# Fitting a minibinder to a helical patch on APOBEC-1

The binder covers a largely helical patch of the C->U-editing enzyme APOBEC-1 from Boreoeutheria, where leucines and a methionine lie beside a glutamate, a histidine and a cysteine.

Target sequence: MTSERRRIEPWEFSISYDPRELCKETCLLYEIKWGMSWKIWRSSGKNTTNHVEVNFIEKFTSERHFHSSVSCSITWFLSWSPCWECSQAIREFLSQHPGVTLVIYVARLFQHMDQQNRQGLRELVNSGVTIQIMTASEYYHCWRNFVNYPPGEEAHWPRHPPLWMMLYALELHCIIL

Starting binder: SDEEDEEELIKLVVKKVKKYPGNLKVVSSIVNFVMEELQATGSYKAGKKFVKKLAKEVAKAVQ

The two are predicted to dock like this:
Amino acid sequence: MTSERRRIEPWEFSISYDPRELCKETCLLYEIKWGMSWKIWRSSGKNTTNHVEVNFIEKFTSERHFHSSVSCSITWFLSWSPCWECSQAIREFLSQHPGVTLVIYVARLFQHMDQQNRQGLRELVNSGVTIQIMTASEYYHCWRNFVNYPPGEEAHWPRHPPLWMMLYALELHCIIL
Amino acid sequence: SDEEDEEELIKLVVKKVKKYPGNLKVVSSIVNFVMEELQATGSYKAGKKFVKKLAKEVAKAVQ
Repeated sequence: MTSERRRIEPWEFSISYDPRELCKETCLLYEIKWGMSWKIWRSSGKNTTNHVEVNFIEKFTSERHFHSSVSCSITWFLSWSPCWECSQAIREFLSQHPGVTLVIYVARLFQHMDQQNRQGLRELVNSGVTIQIMTASEYYHCWRNFVNYPPGEEAHWPRHPPLWMMLYALELHCIIL
Repeated sequence: SDEEDEEELIKLVVKKVKKYPGNLKVVSSIVNFVMEELQATGSYKAGKKFVKKLAKEVAKAVQ
């Protein structure tokens, strides 16, 4: 069974995922691996009237008949970390789907000085969700698998993440201490 | 620039360790995390000058 992929353009990836850019709109790139299958389902989403995290949860739940008894692994690549409200929605979603695991990579921390947003992230981690700042490995992975890069540029993704990605990683570390 | 980024990182680390006065376990956790992330990313090399400056500033912050 061939995997279907939705690819975004290089300029879209740069605007959304380069933490130096001032893009306020959240983008989500995601992977779903069902059960023992080697096939990975990849797609993307953006905010609508709802945040992209909620849109994903609603779509996944509505398609539930495929997977109610089968475990799956979900990986999110978010351009902005979840806010307090989305963190709560994610926790509720996972409590209702115990066969689902979630790993979240983020390019940027959304309003990370806000105590509710900090508590939301902390509670996600305490409930078993992996949350990490995207590093070179994740940027390369997203470039290869989600970006419609020009022919011959499979390894020509943007340079190493800037130092402030390390600053975000430290901030996240201190949030979840 | 790399030098400006290094100064910003040092300032952030100092700010964080100052919130835990006298708690050497937490201070060590923060410093170790930073050093491990610098090594792991490969995108930012921790030179001798940076490591010495970080250690000096952290030592001042926790006195």

The binder has 63 residues, so every residue numbered above 100 belongs to the target. At the start, binder helix 1 runs past target L163, L167, L170 and E171, while helix 2 meets M166, A169, L170, H173 and C174.

All structures and binding outcomes here are computational estimates, and none has been measured. Each trial makes one or more replacements in the parent, meaning the best design so far, and is judged against it.

## The helix faces over the target's leucines

Q: What do E6V, L12F and V13F do together in helix 1?

A: They are predicted to be harmful, so the parent stays. Binder L12 rests against L167 and L170, while E6 only grazes L163 and V13 grazes L170. The variant cannot be placed reliably on the target. The aromatic rings may crowd this face, but no single replacement can be blamed.

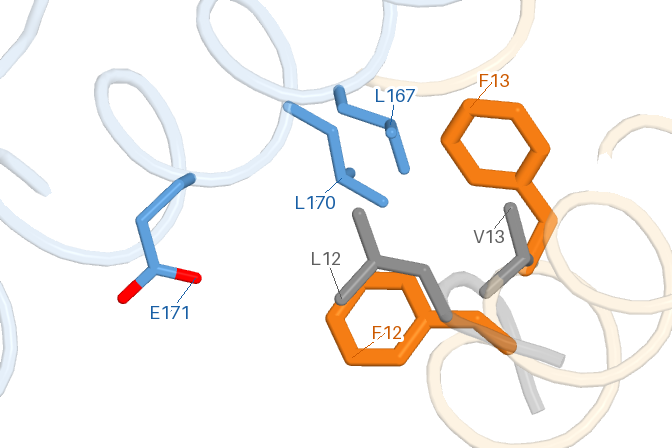
L12F and V13F are shown near target L167, L170 and E171, with old side chains gray, new ones orange and target residues blue. Here and below, any dashes link polar atoms that lie close in one sampled model; the discussion ignores those that don't recur across predictions.

Q: How does the combination of L9M, I30E and F33S fare?

A: It is expected to reduce affinity and is dropped. In the parent, L9 touches L163 and L167, I30 meets C174, and F33 covers A169, L170 and H173. The new contacts are uncertain, but putting charged and polar groups at nonpolar contacts on helix 2 is a plausible cost.

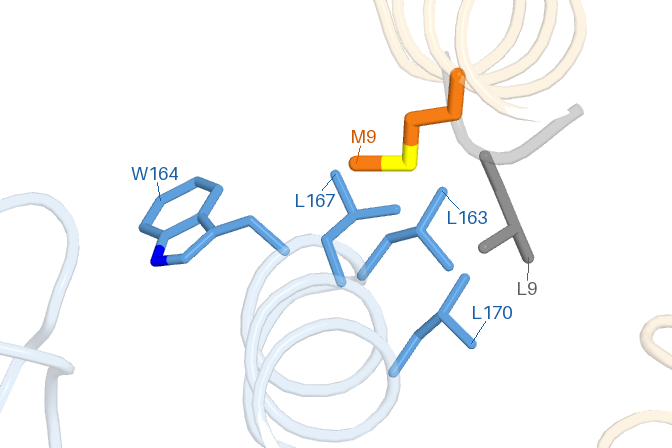
L9M is overlaid on the parent's pose beside target L163, W164, L167 and L170.

Q: What about L9I alone, in helix 1?

A: This replacement is predicted to be harmless, with no clear gain, and the parent keeps L9. Isoleucine matches the size and greasiness of the leucine lying against L163 and L167, which may explain the tie. The variant's placement is too uncertain to show whether those contacts survive.

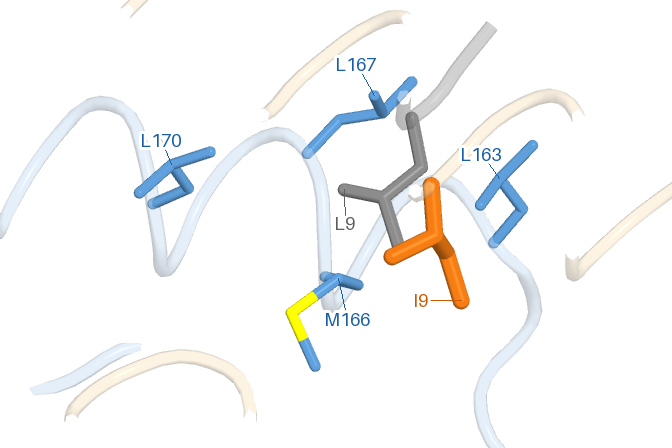
L9I appears with target L163, M166, L167 and L170.

Q: What follows from combining L12V, Y20F and S29A?

A: Reduced affinity is expected, and the set is discarded. Valine shortens the side chain facing L167 and L170, phenylalanine removes a loop hydroxyl near L177, and alanine removes the hydroxyl of S29, a residue that hydrogen-bonds to H173. With no dependable model of the complex, these effects cannot be separated.

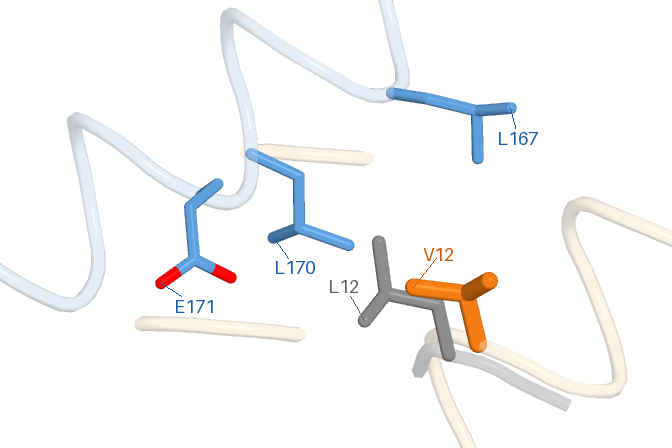
L12V is drawn beside target L167, L170 and E171.

## Helix 2 and the loop before it

Q: How does helix 2 respond to F33D?

A: The replacement is predicted to be harmful, and F33 stays. Its ring spreads across A169, L170 and H173, whereas aspartate is short and charged. No trustworthy placement emerges, but burying a carboxylate against this mostly nonpolar surface would probably be costly.

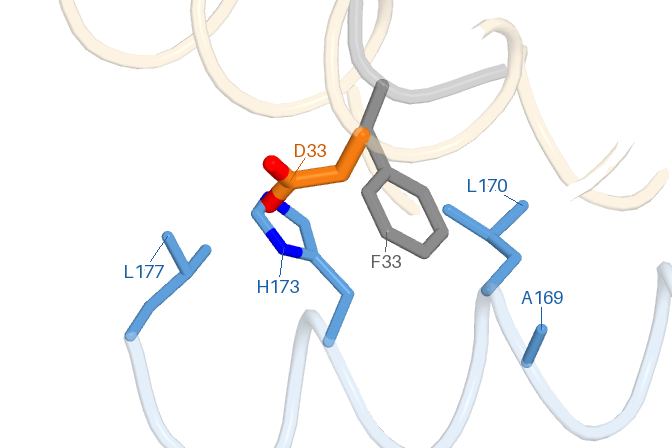
F33D is laid onto the parent's pose near target A169, L170, H173 and L177.

Q: And what does F33I do at the same position?

A: It is expected to reduce affinity and is not kept. Isoleucine is hydrophobic, yet the variant has no settled position on the target. This suggests that spanning A169, L170 and H173 takes the reach or flat shape of the ring as well as its greasiness.

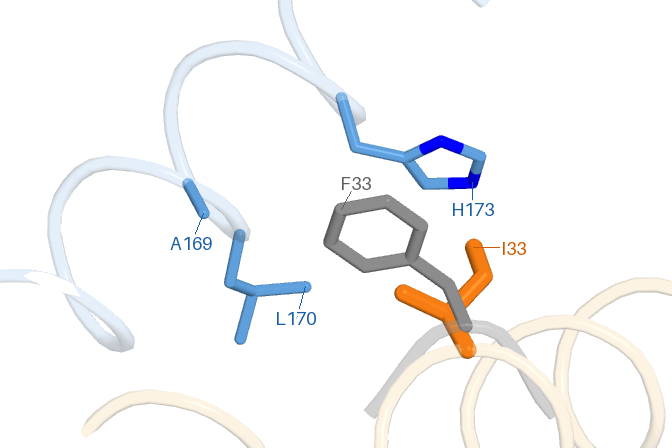
F33I is superimposed on the parent's pose with target A169, L170 and H173.

Q: What happens with P21W, in the loop between helices 1 and 2?

A: It is predicted to be harmless but no improvement, so the parent is unchanged. Neither proline nor tryptophan holds a consistent contact with the target, which probably explains the tolerance. Binder K19 comes near the similarly charged R118, with no evident net penalty.

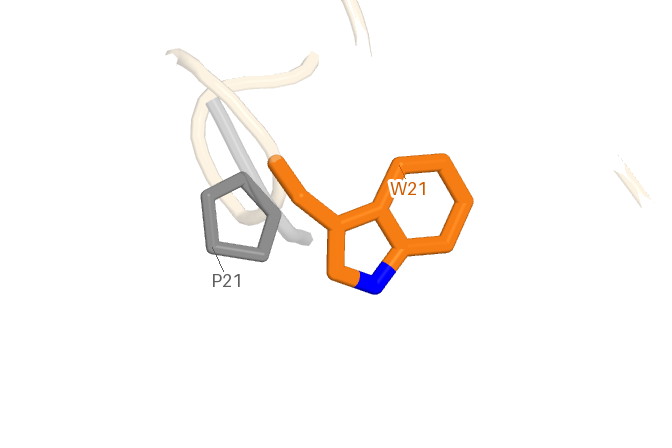
P21W is shown with no target residue close enough to draw.

Q: What is the effect of V26M, early in helix 2?

A: The predicted effect is harmful, so valine remains. V26 only brushes L177, and although methionine could reach farther, the variant cannot be positioned with confidence. That faint original contact does not explain the loss.

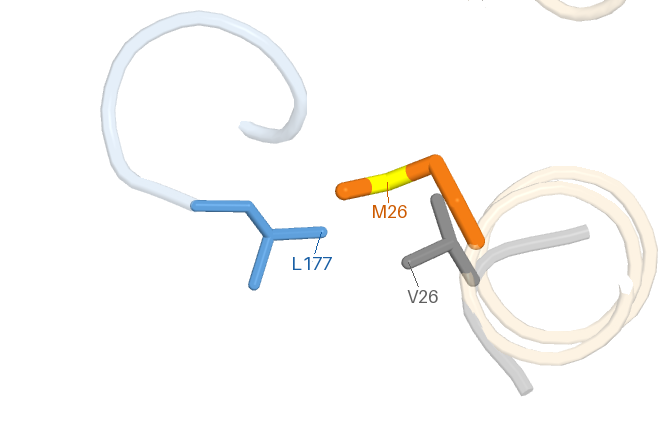
V26M is drawn next to target L177.

Q: How does V26L compare with the parent?

A: Leucine is expected to reduce affinity and is set aside. Whether it still reaches L177 is unclear. Both replacements tried here are larger than valine, so space around this position may be limited.

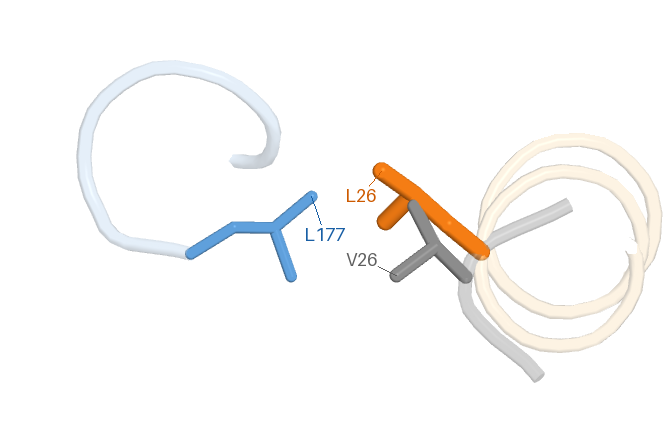
V26L appears alongside target L177.

## Helix 1 and its adjoining loop

Q: What comes of L12A in helix 1?

A: It is predicted to be very helpful, and this variant becomes the parent. Where leucine presses against L167 and L170, alanine only skims them. Binder K16 gains contact with L170, while V34 loses its own.

A very small side chain may let the helices settle more favorably on the target, so a residue that makes contact can still be worth trimming. The earlier phenylalanine and valine are both bulkier than alanine, though their companion replacements prevent a clean comparison.

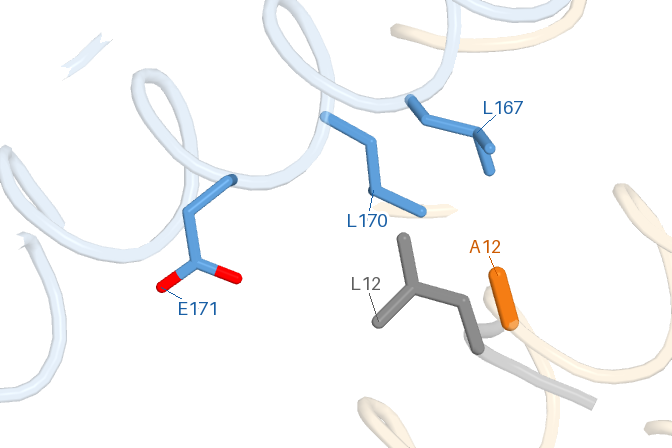
L12A is shown facing target L167, L170 and E171.

Q: With A12 in place, what does the loop replacement Y20S do?

A: It is expected to reduce affinity sharply, and Y20 is retained. The tyrosine lightly touches C174 and L177, and the serine variant has no reliable placement. Such light contacts hardly explain so large a loss; perhaps the ring also supports the binder's own loop.

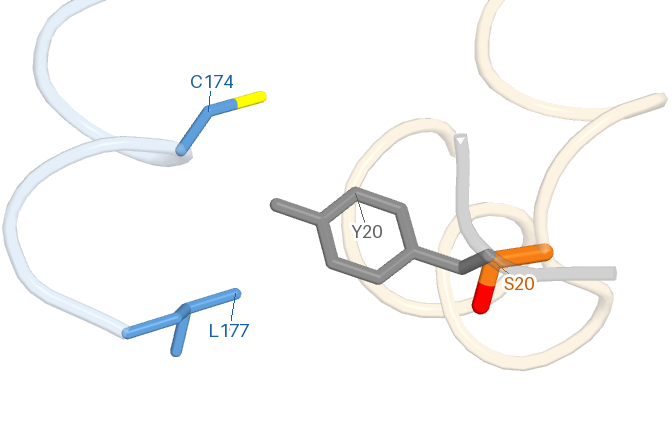
Y20S is pictured with target C174 and L177.

Q: How does V13L, next to A12, turn out?

A: It is predicted to be very harmful and is dropped. Valine just reaches L170, whereas leucine lies against M166 and the binder sits differently on the target. The extra bulk may disrupt the parent's fit, so a new contact need not mean a better design.

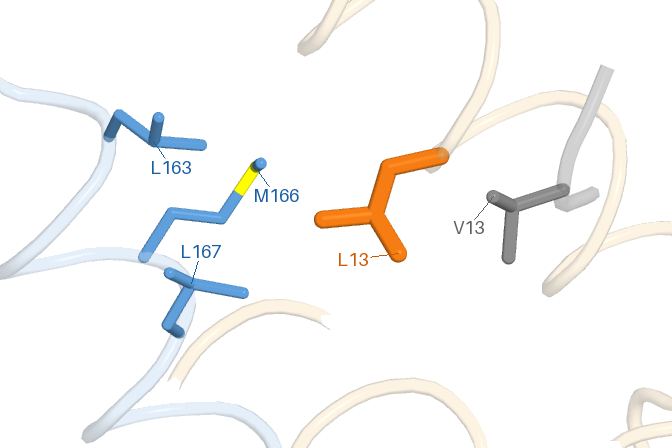
V13L is shown near target L163, M166 and L167, with the old binder laid onto the new pose.

Q: What does K16Y do, a turn farther along helix 1?

A: A large reduction in affinity is expected, so lysine stays. K16 lies along L170, E171 and C174 and forms a salt bridge with E171. Tyrosine still touches E171 and C174, but trades the salt bridge for a hydrogen bond and loses L170. The site seems to favor a positive charge on a flexible hydrocarbon stem.

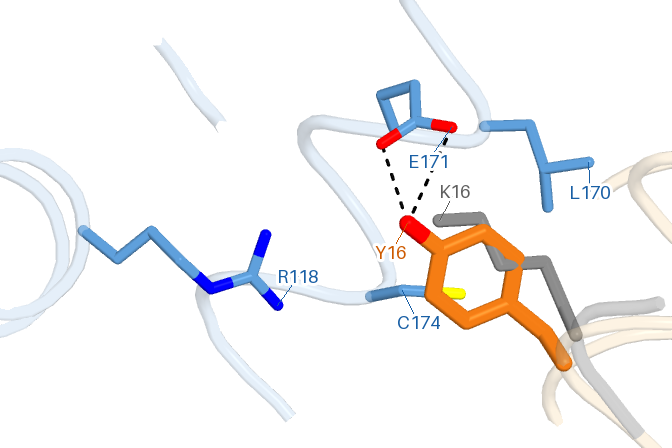
K16Y appears among target R118, L170, E171 and C174.

## Around target H173

Q: What is the outcome of F33R in helix 2?

A: Arginine is predicted to be very harmful and is not adopted. It puts a charge where the ring covers A169, L170 and H173, and its own contacts cannot be established. Together with the aspartate and isoleucine trials, this points to a preference for a broad, uncharged ring.

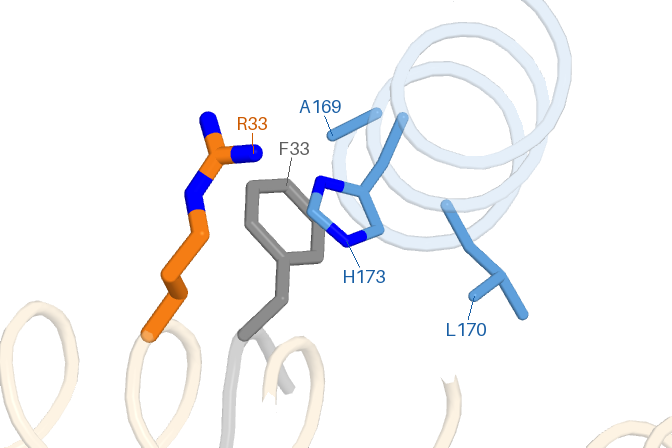
F33R is overlaid on the parent's pose beside target A169, L170 and H173.

Q: How does S29Y fare, one turn earlier?

A: It is expected to reduce affinity greatly, leaving the parent as it is. Serine hydrogen-bonds to H173, while the tyrosine variant finds no convincing position. Tyrosine also has a hydroxyl, but probably carries it too far from the backbone to serve the same role.

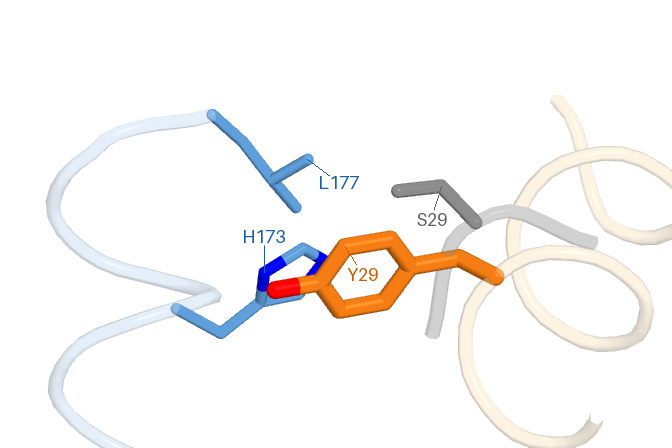
S29Y is laid onto the parent's pose near target H173 and L177.

Q: And what about S29H?

A: This is predicted to be very harmful, and S29 remains. Histidine can form hydrogen bonds, but the modelled complex is too uncertain to show one with H173. Both rings tried here may simply be too large for a gap that suits serine.

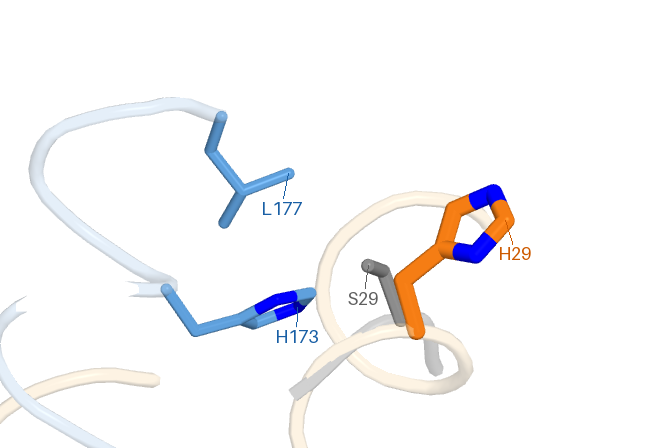
S29H is drawn with target H173 and L177.

## From target L163 across both binder helices

Q: What does E8I do near the start of helix 1?

A: It is expected to enhance affinity and joins A12 in the new parent. Glutamate and isoleucine both lie against L163, so the partner is unchanged. The likely gain is chemical, since a nonpolar side chain suits a leucine better than a charged one does.

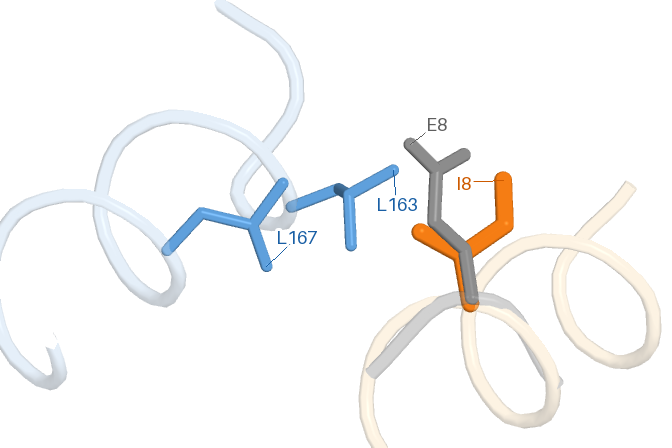
E8I is shown beside target L163 and L167.

Q: What results from making D2E, L9I and E37Y together?

A: The set is predicted to be helpful, and all three are carried forward. Position 2 has no lasting target contact either way. L9 meets M166 in this parent, and I9 touches L163 as well. On helix 2, Y37 keeps the M166 contact of E37 and adds A169, while V34 gains contact with M166 and L38 loses it.

Broader nonpolar coverage may explain the gain, but no replacement can take sole credit. L9I alone is predicted to be harmless in the starting design, which is a different background.

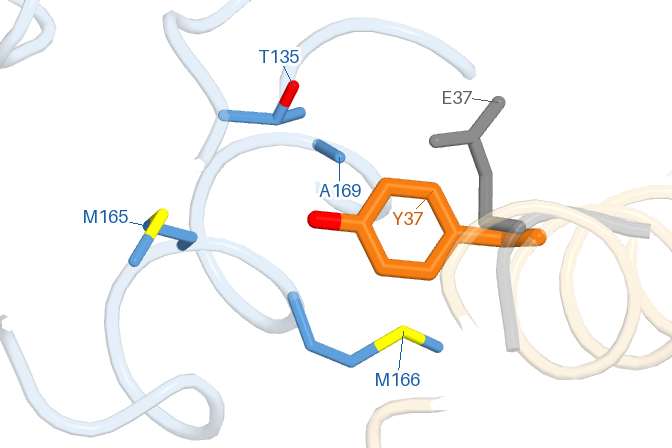
E37Y appears with target T135, M165, M166 and A169.

Q: How do D5M, V26M and F33I fare as a group?

A: They are expected to reduce affinity markedly and are discarded. In the parent, D5 rests on L163, V26 grazes L177, and F33 spans A169, L170 and H173; the variant's contacts are unresolved. V26M and F33I are each predicted to be harmful in the starting design, making them plausible causes, while the effect of D5M is unknown.

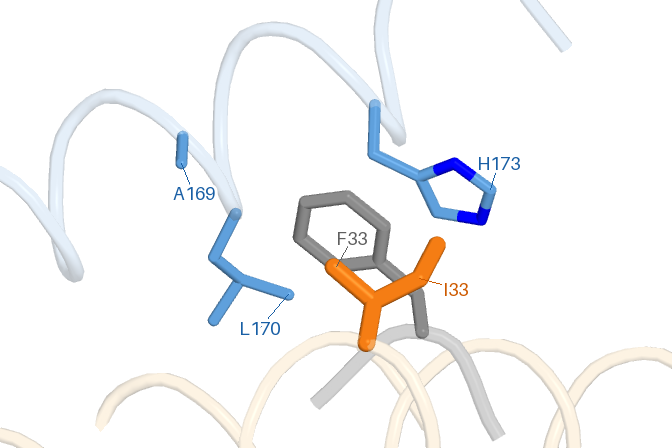
F33I is pictured against target A169, L170 and H173.

## The whole interface

The best design overall carries D2E, E8I, L9I, L12A and E37Y. Its interface is modelled with confidence, and these replacements together are expected to enhance affinity greatly over the start.

Final binder: SEEEDEEIIIKAVVKKVKKYPGNLKVVSSIVNFVMEYLQATGSYKAGKKFVKKLAKEVAKAVQ

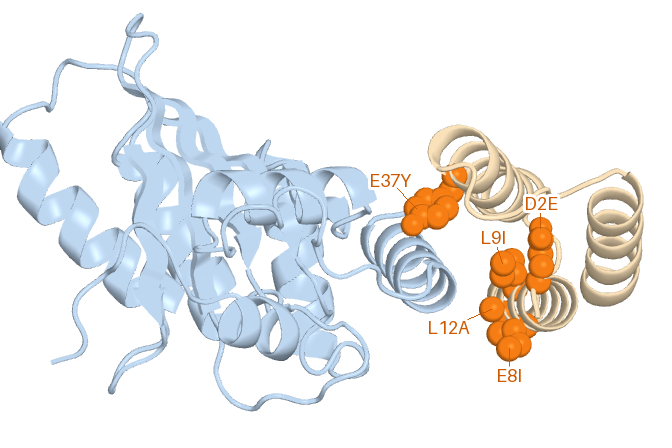
The final complex shows the target in pale blue and the binder in pale orange, with side chains that differ from the start as orange spheres.

On binder helix 1, the predictions favor nonpolar I8 and I9 over target L163 and M166, a tiny A12 opposite L167 and L170, and a positive K16 paired with E171. On helix 2, they favor a small hydrogen-bonding S29 at H173 and an aromatic F33 across A169, L170 and H173. The favored design also sets I30 against C174 and L177, and V34 and Y37 against M166. Its loop residues S43 and Y44 cover P162, with Y44 hydrogen-bonding to the backbone of L163.

The predictions argue against enlarging binder V13, V26 or S29, shrinking Y20 to serine, or giving up the charge of K16 or the ring of F33. Overall, they favor a close-fitting nonpolar face that keeps its polar links to target E171 and H173.